Binder substitutions against a flavin reductase family protein

The target is a flavin reductase family protein from Actinomycetes.

Target sequence: MIRGIDDPVLLRRGFTLYPRGVMAVAARVDGVLTGFAVSAFTSVSLDPPLGLICVDKASTTWPSLSRAETLGVSVLAEEHAWLGRQLASRRGDRFAGAEFKERPGGALWLRGSVARFDASIDAVHDGGDHLLVVLRVSDMEADPSVPPLLWHDTAFGAVAPLGNK

Starting minibinder sequence: MRRYGLTDEEAEIGREILEEIAERYRRRGRPANPKVIVANIYWRLKDDLIIFDGDADDLDDFLDAARARYPDRSDEEIEQFARNVVKAFL

This is the structural model for those sequences.
């Protein structure tokens, strides 16, 4: 049993116990491939079609990425754990070895992802040390046969069906 | 006398760096206190925790500031300093 609202180490640990997927958010901005990974994603609305991501206000990439006309948002597959780490790093070429399809408007869709979306910023709200970024989805495709990547308890994981017995 | 592998001077420099980073973040509109920054550095050092929040990296910011304060230390010595500061201020 973990307790401690006044302890940021324990609070962060508590948040990581909620299992999440990992999303690549990427676009070509002013001719440059730009992007990062987020696990703070949720669907918001079907009509209008909205999602949400949370971005740390100290992000060094978001000032550029937020200028994209269209953002590509891709659900990382189980095989993309290496890319999740790479997109989160401030060192090296984030796009090395990654296969993205460029969309009209500059959005980048990760090939082989579970699902991929074209999105634009609908609203930005203050979320304390994060921005709450509401995304309006304008196009999508999905491959539900592709197993998704999970992030849980500070580790990557995979989906396993609940047992038949 | 060393506590958590830090001299008194090193402990004070570590505290100053954490406050400097927190103040820089506050100027960007991010509420920040040094305990949160220490916690983020702790997780980065412990498990190489990926911050899936748009590439904010409190450890890299700390290491850059530490290198500026100790320009003659090796990368390994700077990383050890970060480990010791985390132990002292966690």

All structures and binding effects described here come from computation, not measurement.

Step 1 is D60P. With it in place, predicted binding stays about level. Asp60, in the binder's third helix, forms a salt bridge with target Arg90, whereas proline makes no lasting contact with the target. That bridge therefore seems dispensable. The starting sequence remains the working design.

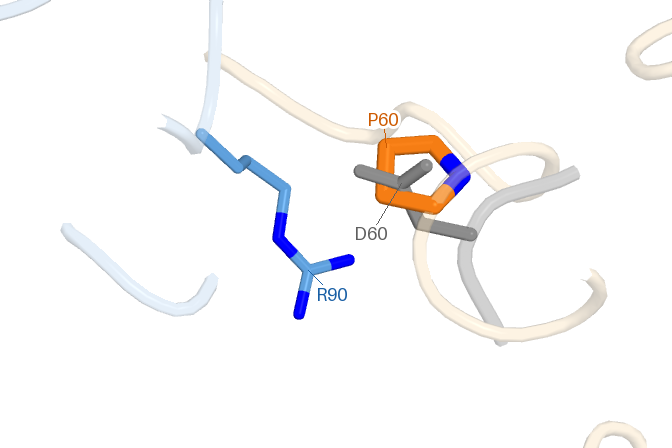
D60P beside target Arg90, with the old side chain in gray, the new one in orange and the target in blue. In every panel, a dashed line is a polar contact in that particular model; only those that persist from model to model count as bonds in the text.

Step 2 pairs A39Y with F52L. Once they are introduced, the design becomes a weaker binder in the prediction. Tyr39, in the binder's second helix, touches target Pro8 and Val9 as alanine did. In the following loop, Phe52 fills a largely hydrophobic pocket that includes target Val22, Ala37, Gly84, Ala88, Trp151 and Phe156. The smaller leucine no longer reaches Ala37, Gly84 or Ala88. Poorer filling may explain the loss, though neither substitution is tested alone. Both are dropped.

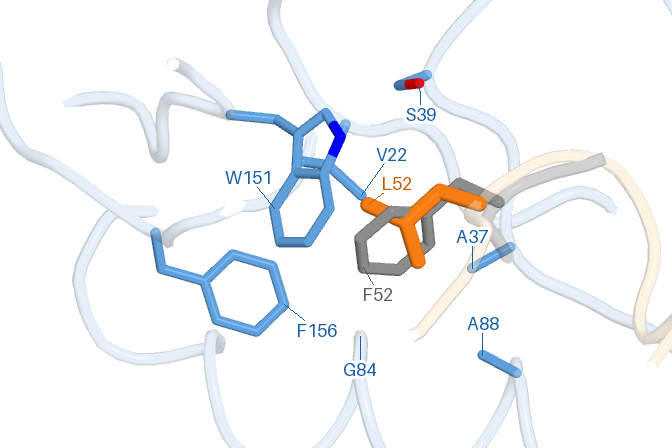
F52L among target Val22, Ala37, Gly84, Ala88, Trp151 and Phe156.

Step 3 is D53G. With the working design as the baseline, it raises predicted affinity. Binder Asp53 hydrogen-bonds to target His130 but sits close to another negative charge, target Asp56. Glycine gives up the His130 bond and keeps the backbone hydrogen bond to Asp56, so relief of repulsion is a plausible cause, as is added flexibility. The loop also adjusts, with binder Asp47 and Asp48 gaining salt bridges to target Arg85 and Arg12, respectively. D53G is carried forward.

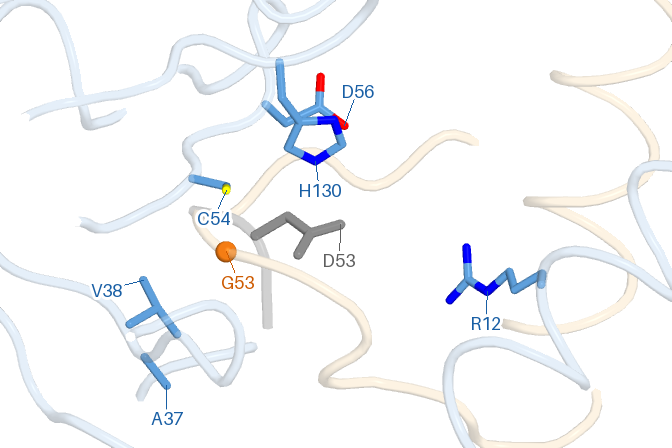
D53G with target Cys54, Asp56 and His130.

Step 4 combines I51L and D60W. With both in place, modelled binding is essentially unchanged. Binder Leu51 reproduces the isoleucine's contacts with target Arg12, Phe15 and Thr16, along with its backbone hydrogen bonds. Binder Asp60, by now paired with target Arg91, trades that salt bridge for tryptophan packing against Arg90 and Arg91. Neither substitution is kept.

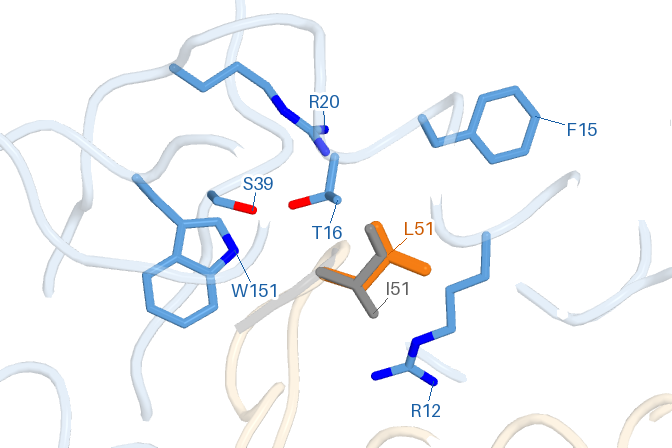
I51L near target Arg12, Phe15, Thr16, Arg20 and Ser39.

Step 5 brings in R28Y and D55L. Once they are made, the design is predicted to be a far weaker binder. Binder Asp55 hydrogen-bonds to target Ser59, Thr60 and Thr61 and forms a salt bridge with Arg94. A leucine side chain can do none of this and rests on target Ala88 instead. In the binder's first helix, Tyr28 lies against target Ala58, which arginine only grazed. Loss of the aspartate's polar network is the likelier cause, although the pair cannot establish it. Both are discarded.

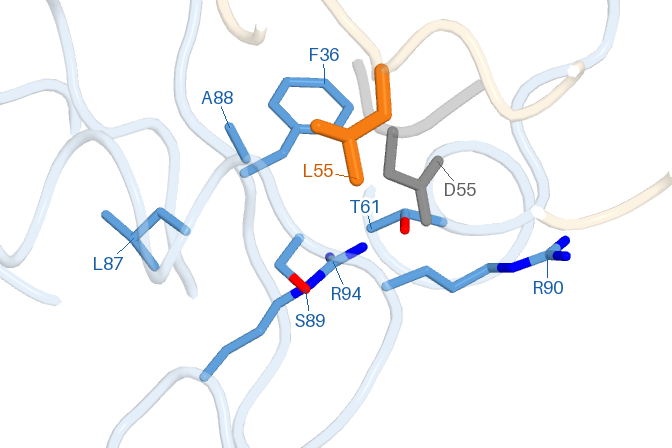
D55L with target Phe36, Thr61, Ala88, Arg90 and Arg94.

Step 6 is G53T. Relative to the working design, it lowers computed affinity. Threonine retains the backbone bond to target Asp56, but binder Asp48, Ile50 and Ile51 lose backbone hydrogen bonds to target Arg12, Trp151 and Arg20, respectively. Since a neutral residue also does worse than glycine, charge is probably only part of the story at position 53, and the loop may need glycine's small size or freedom. Gly53 stays.

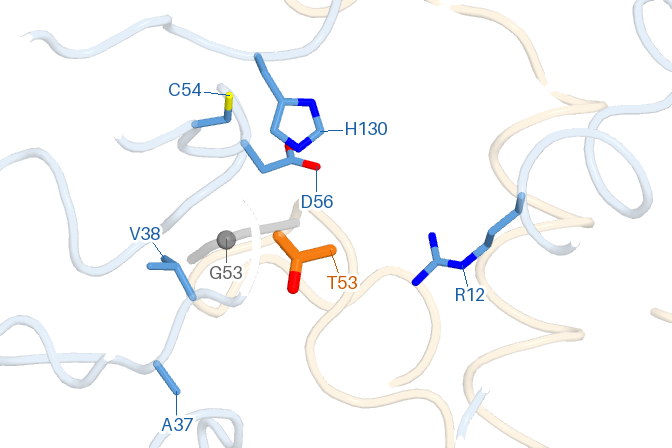
G53T beside target Ala37, Val38, Cys54, Asp56 and His130.

Step 7 is I50P. With proline in place, predicted binding rises. In the working design, binder Ile50 has come to occupy the hydrophobic pocket, whereas Pro50 touches only target Ala88. Its neighbours take over: binder Leu49 gains target Trp151 and Phe156, and binder Ile51 gains target Ala37. Proline restricts the backbone and may favor this new seating of the loop, since its own contacts do not explain the gain. I50P joins the working design.

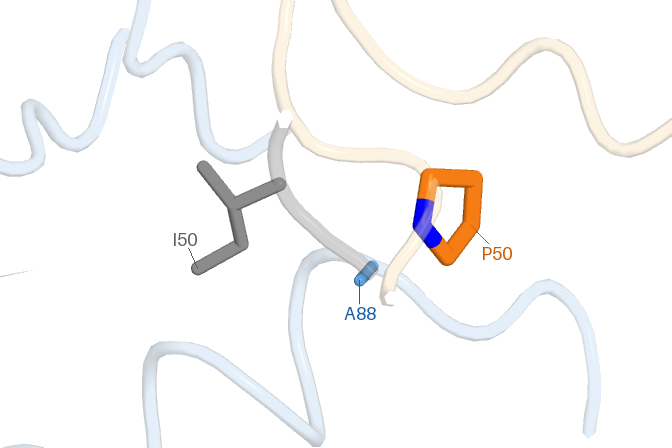
I50P next to target Ala88, with the old binder laid onto the new pose.

Step 8 is K35R. Once it is introduced, the design is expected to bind neither more tightly nor more weakly. Lys35, in the binder's second helix, only brushes target Pro8. Arginine settles against that proline and hydrogen-bonds to the backbone of target Asp6, but these additions bring no clear benefit. Lys35 is retained.

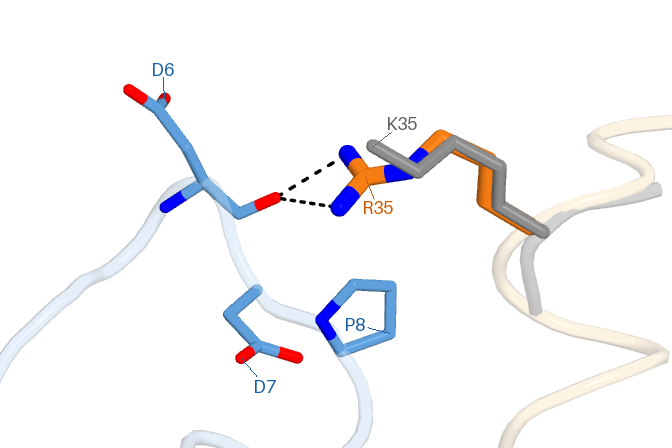
K35R alongside target Asp6, Asp7 and Pro8.

Step 9 is P50F. Compared with the working design, it keeps predicted affinity near baseline. The ring reaches into the pocket, adding target Ala37, Ser39, Trp151 and Phe156 to the Ala88 contact. Meanwhile, binder Ile51 loses its contact with target Ala37 and its backbone pairing with Ser39. The neighbouring side chains seem to compete for the same space, so gains and losses may cancel. Pro50 stays.

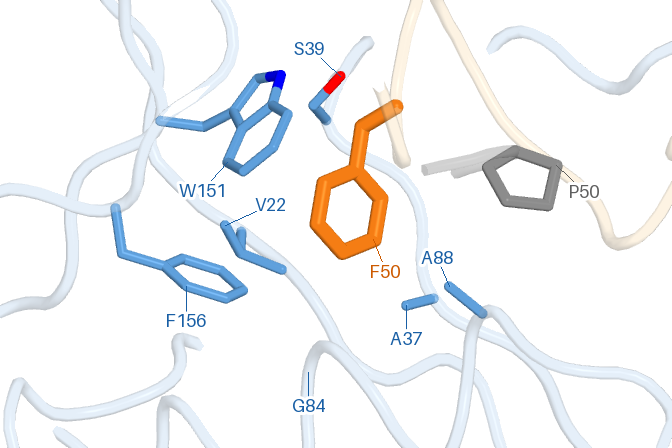
P50F among target Ala37, Ser39, Ala88, Trp151 and Phe156, with the old binder laid onto the new pose.

Step 10 pairs P50V with I51A. With these in place, computed binding falls. Binder Val50 reaches target Val22, Trp151 and Phe156. Binder Ala51 keeps the backbone pairing with target Ser39 but loses the isoleucine's packing against Ala37, Ala88 and Trp151, and binder Leu49 comes away from the pocket's aromatic residues. Valine apparently cannot make up for this, though the two effects are not separated. Neither is carried forward.

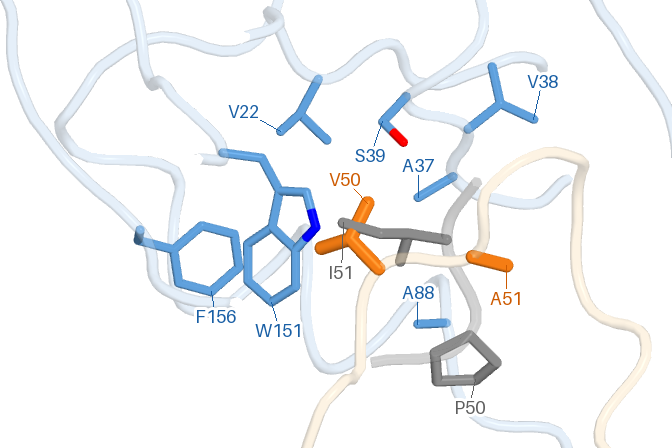
P50V and I51A with target Val22, Ala37, Ser39, Ala88, Trp151 and Phe156.

Step 11 is D55Y. Once it is introduced, the design becomes a much weaker binder in the model. Tyrosine lies along target Ala88, Ser89, Arg90 and Arg94, but the aspartate's salt bridge to Arg94 and its side-chain hydrogen bonds to target Ser59 and Thr61 are gone. This isolates position 55 and supports the reading of step 5: a site of hydroxyls and an arginine appears to need a compact carboxylate. Asp55 is retained.

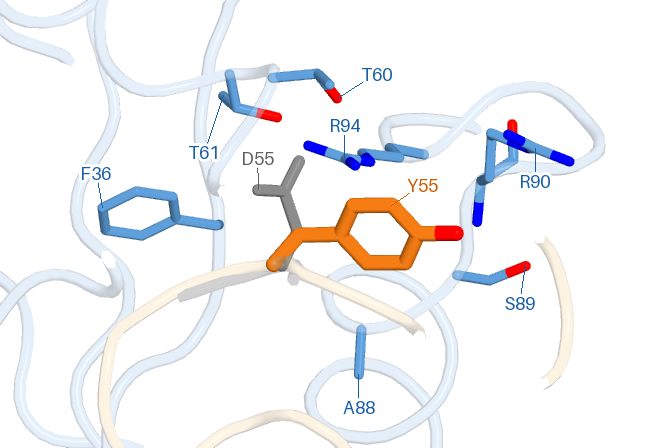
D55Y near target Thr61, Ala88, Ser89, Arg90 and Arg94.

Step 12 combines R30E and P31R. Against the working design, they sharply lower predicted affinity. In the loop after the binder's first helix, Arg30 forms a salt bridge with target Asp56, and binder Pro31 rests on target Gly128 and Asp129. Glu30 pairs with target Lys57 instead and comes near the like charge of target Asp126, while Arg31 finds no stable partner. Both the charge reversal and the loss of proline may contribute. The pair is dropped.

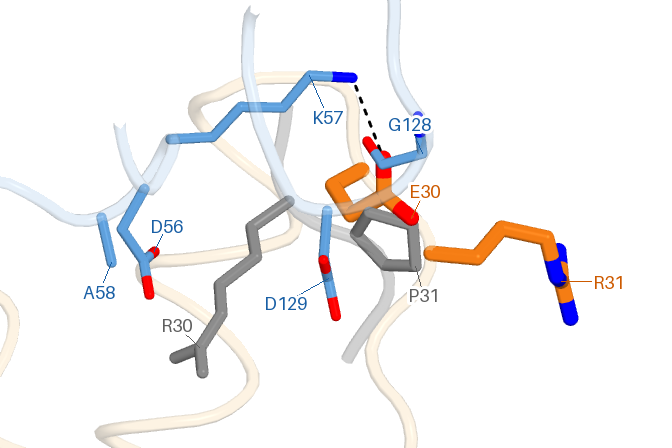
R30E and P31R with target Asp56, Lys57, Ala58, Gly128 and Asp129.

Step 13 brings in I51M and L90V. With both in place, modelled binding holds roughly level. Binder Met51 keeps target Ala37, Trp151 and the Ser39 backbone pairing, and exchanges Ala88 for Val22 and Phe156. At the binder's C-terminus, Val90 hardly reaches target Val9, against which leucine packed. The pocket seems to tolerate another sizeable hydrophobic residue, but the working design is unchanged.

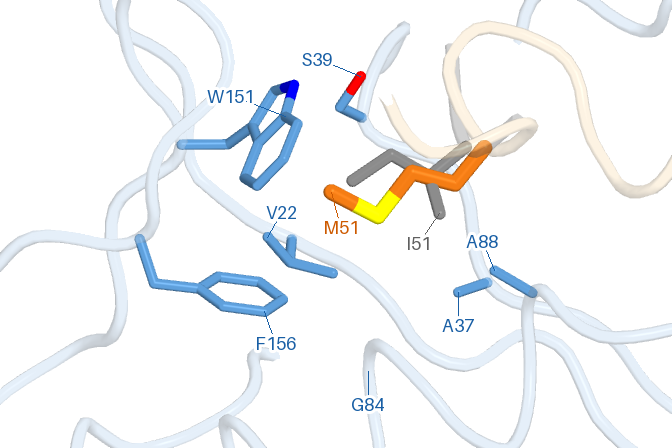
I51M among target Val22, Ala37, Ser39, Ala88, Trp151 and Phe156.

Step 14 is G29Y. Once it is made, the design is predicted to bind far more weakly. Tyrosine touches target Lys57 and Asp129, but the glycine's backbone hydrogen bond to Lys57 disappears. Binder Arg30 also loses its salt bridge to target Asp56 and its packing against Lys57 and Ala58. Glycine probably permits a turn that positions the arginine, and Gly29 stays.

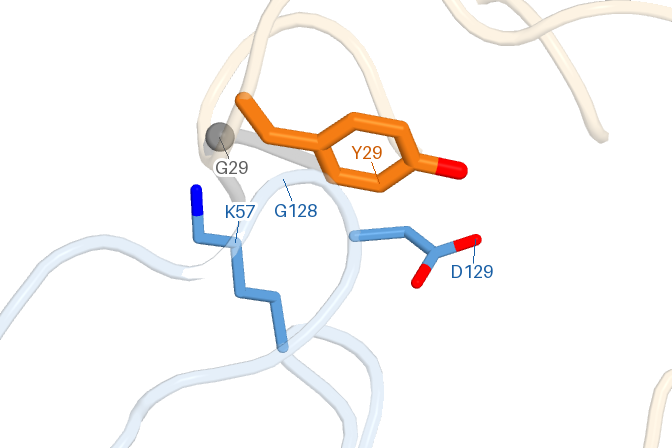
G29Y beside target Lys57, Gly128 and Asp129.

Step 15 pairs F52R with D60Y. With the working design as the baseline, they raise predicted affinity. Binder Phe52 by now lies outside the pocket, against target Ala40 and His130. Arginine sheds that packing but keeps the backbone bonds to target Ser39 and Ala40. Binder Tyr60 replaces a salt bridge to target Arg91 with packing against Arg90 and Arg91, and binder Ile51 gains target Phe156. Aromatic rings often sit well on arginines, but tryptophan made similar contacts in step 4 without a net gain, so neither substitution can take the credit alone. Both are carried forward.

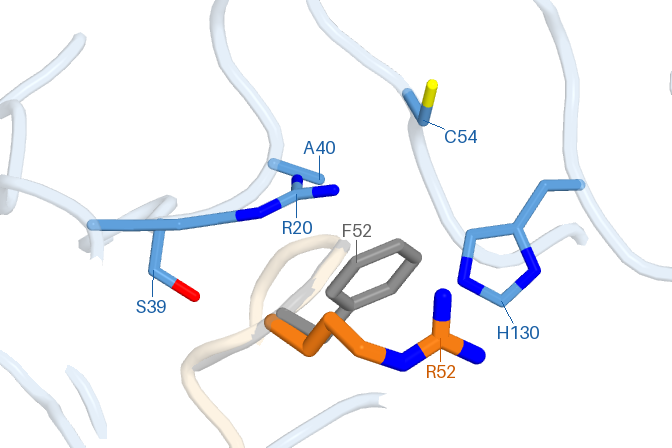
F52R near target Arg20, Ser39, Ala40, Cys54 and His130.

Step 16 is P31Y. With tyrosine in place, expected binding falls. Binder Pro31 fits against target Gly128 and Asp129, whereas Tyr31, like the arginine in step 12, makes no persistent contact. The compact, rigid proline seems to suit this surface better than a long side chain, and it is retained.

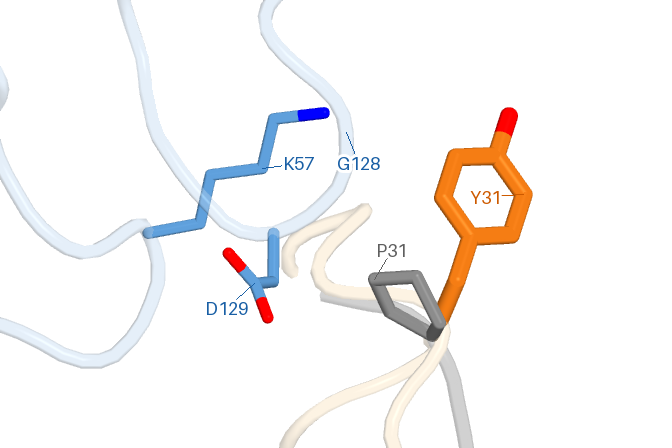
P31Y with target Lys57, Gly128 and Asp129.

The best design overall comes from step 15 and carries I50P, F52R, D53G and D60Y. It is predicted to bind far better than the starting design, and its interface is modelled with confidence.

Final sequence: MRRYGLTDEEAEIGREILEEIAERYRRRGRPANPKVIVANIYWRLKDDLPIRGGDADDLYDFLDAARARYPDRSDEEIEQFARNVVKAFL

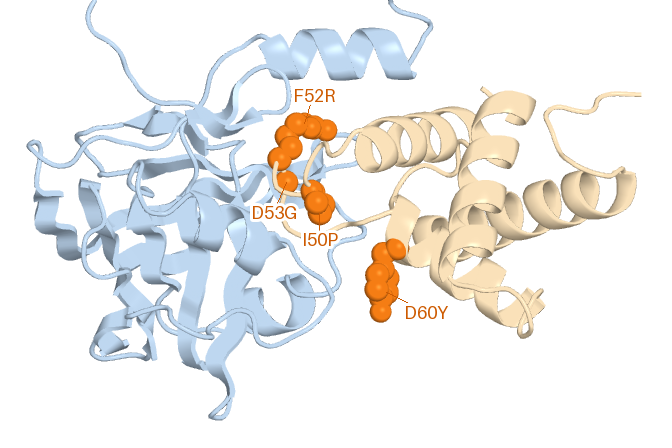
The whole final complex, with the target in pale blue, the binder in pale orange and the side chains that differ from the start as orange spheres.

The predictions favor a binder whose loop at positions 49 to 55 combines hydrophobic packing, backbone pairing and an acidic anchor. A sizeable hydrophobic residue at 51, isoleucine or apparently methionine, fills the pocket around target Ala37, Trp151 and Phe156, supported by binder Leu49 and by proline at 50, where phenylalanine does about as well. Binder positions 51 to 53 pair with the backbone of target Ser39, Ala40 and Asp56. In this arrangement 52 can carry arginine, at least alongside Tyr60, and 53 does best as glycine. Position 55 calls for aspartate, facing target Ser59, Thr60, Thr61 and Arg94.

The predictions also favor keeping the binder's Gly29, Arg30 and Pro31 against target Asp56, Lys57, Gly128 and Asp129. Binder Asn40 and Trp43 contact the target helix bearing Arg12, although they are never varied, while positions 35 and 60 appear tolerant. The changes to avoid are a hydrophobic or aromatic residue at 55, an acidic or branched one at 53, bulk at 29 or 31 and, on the evidence of paired substitutions only, a negative charge at 30 or a very small side chain at 51.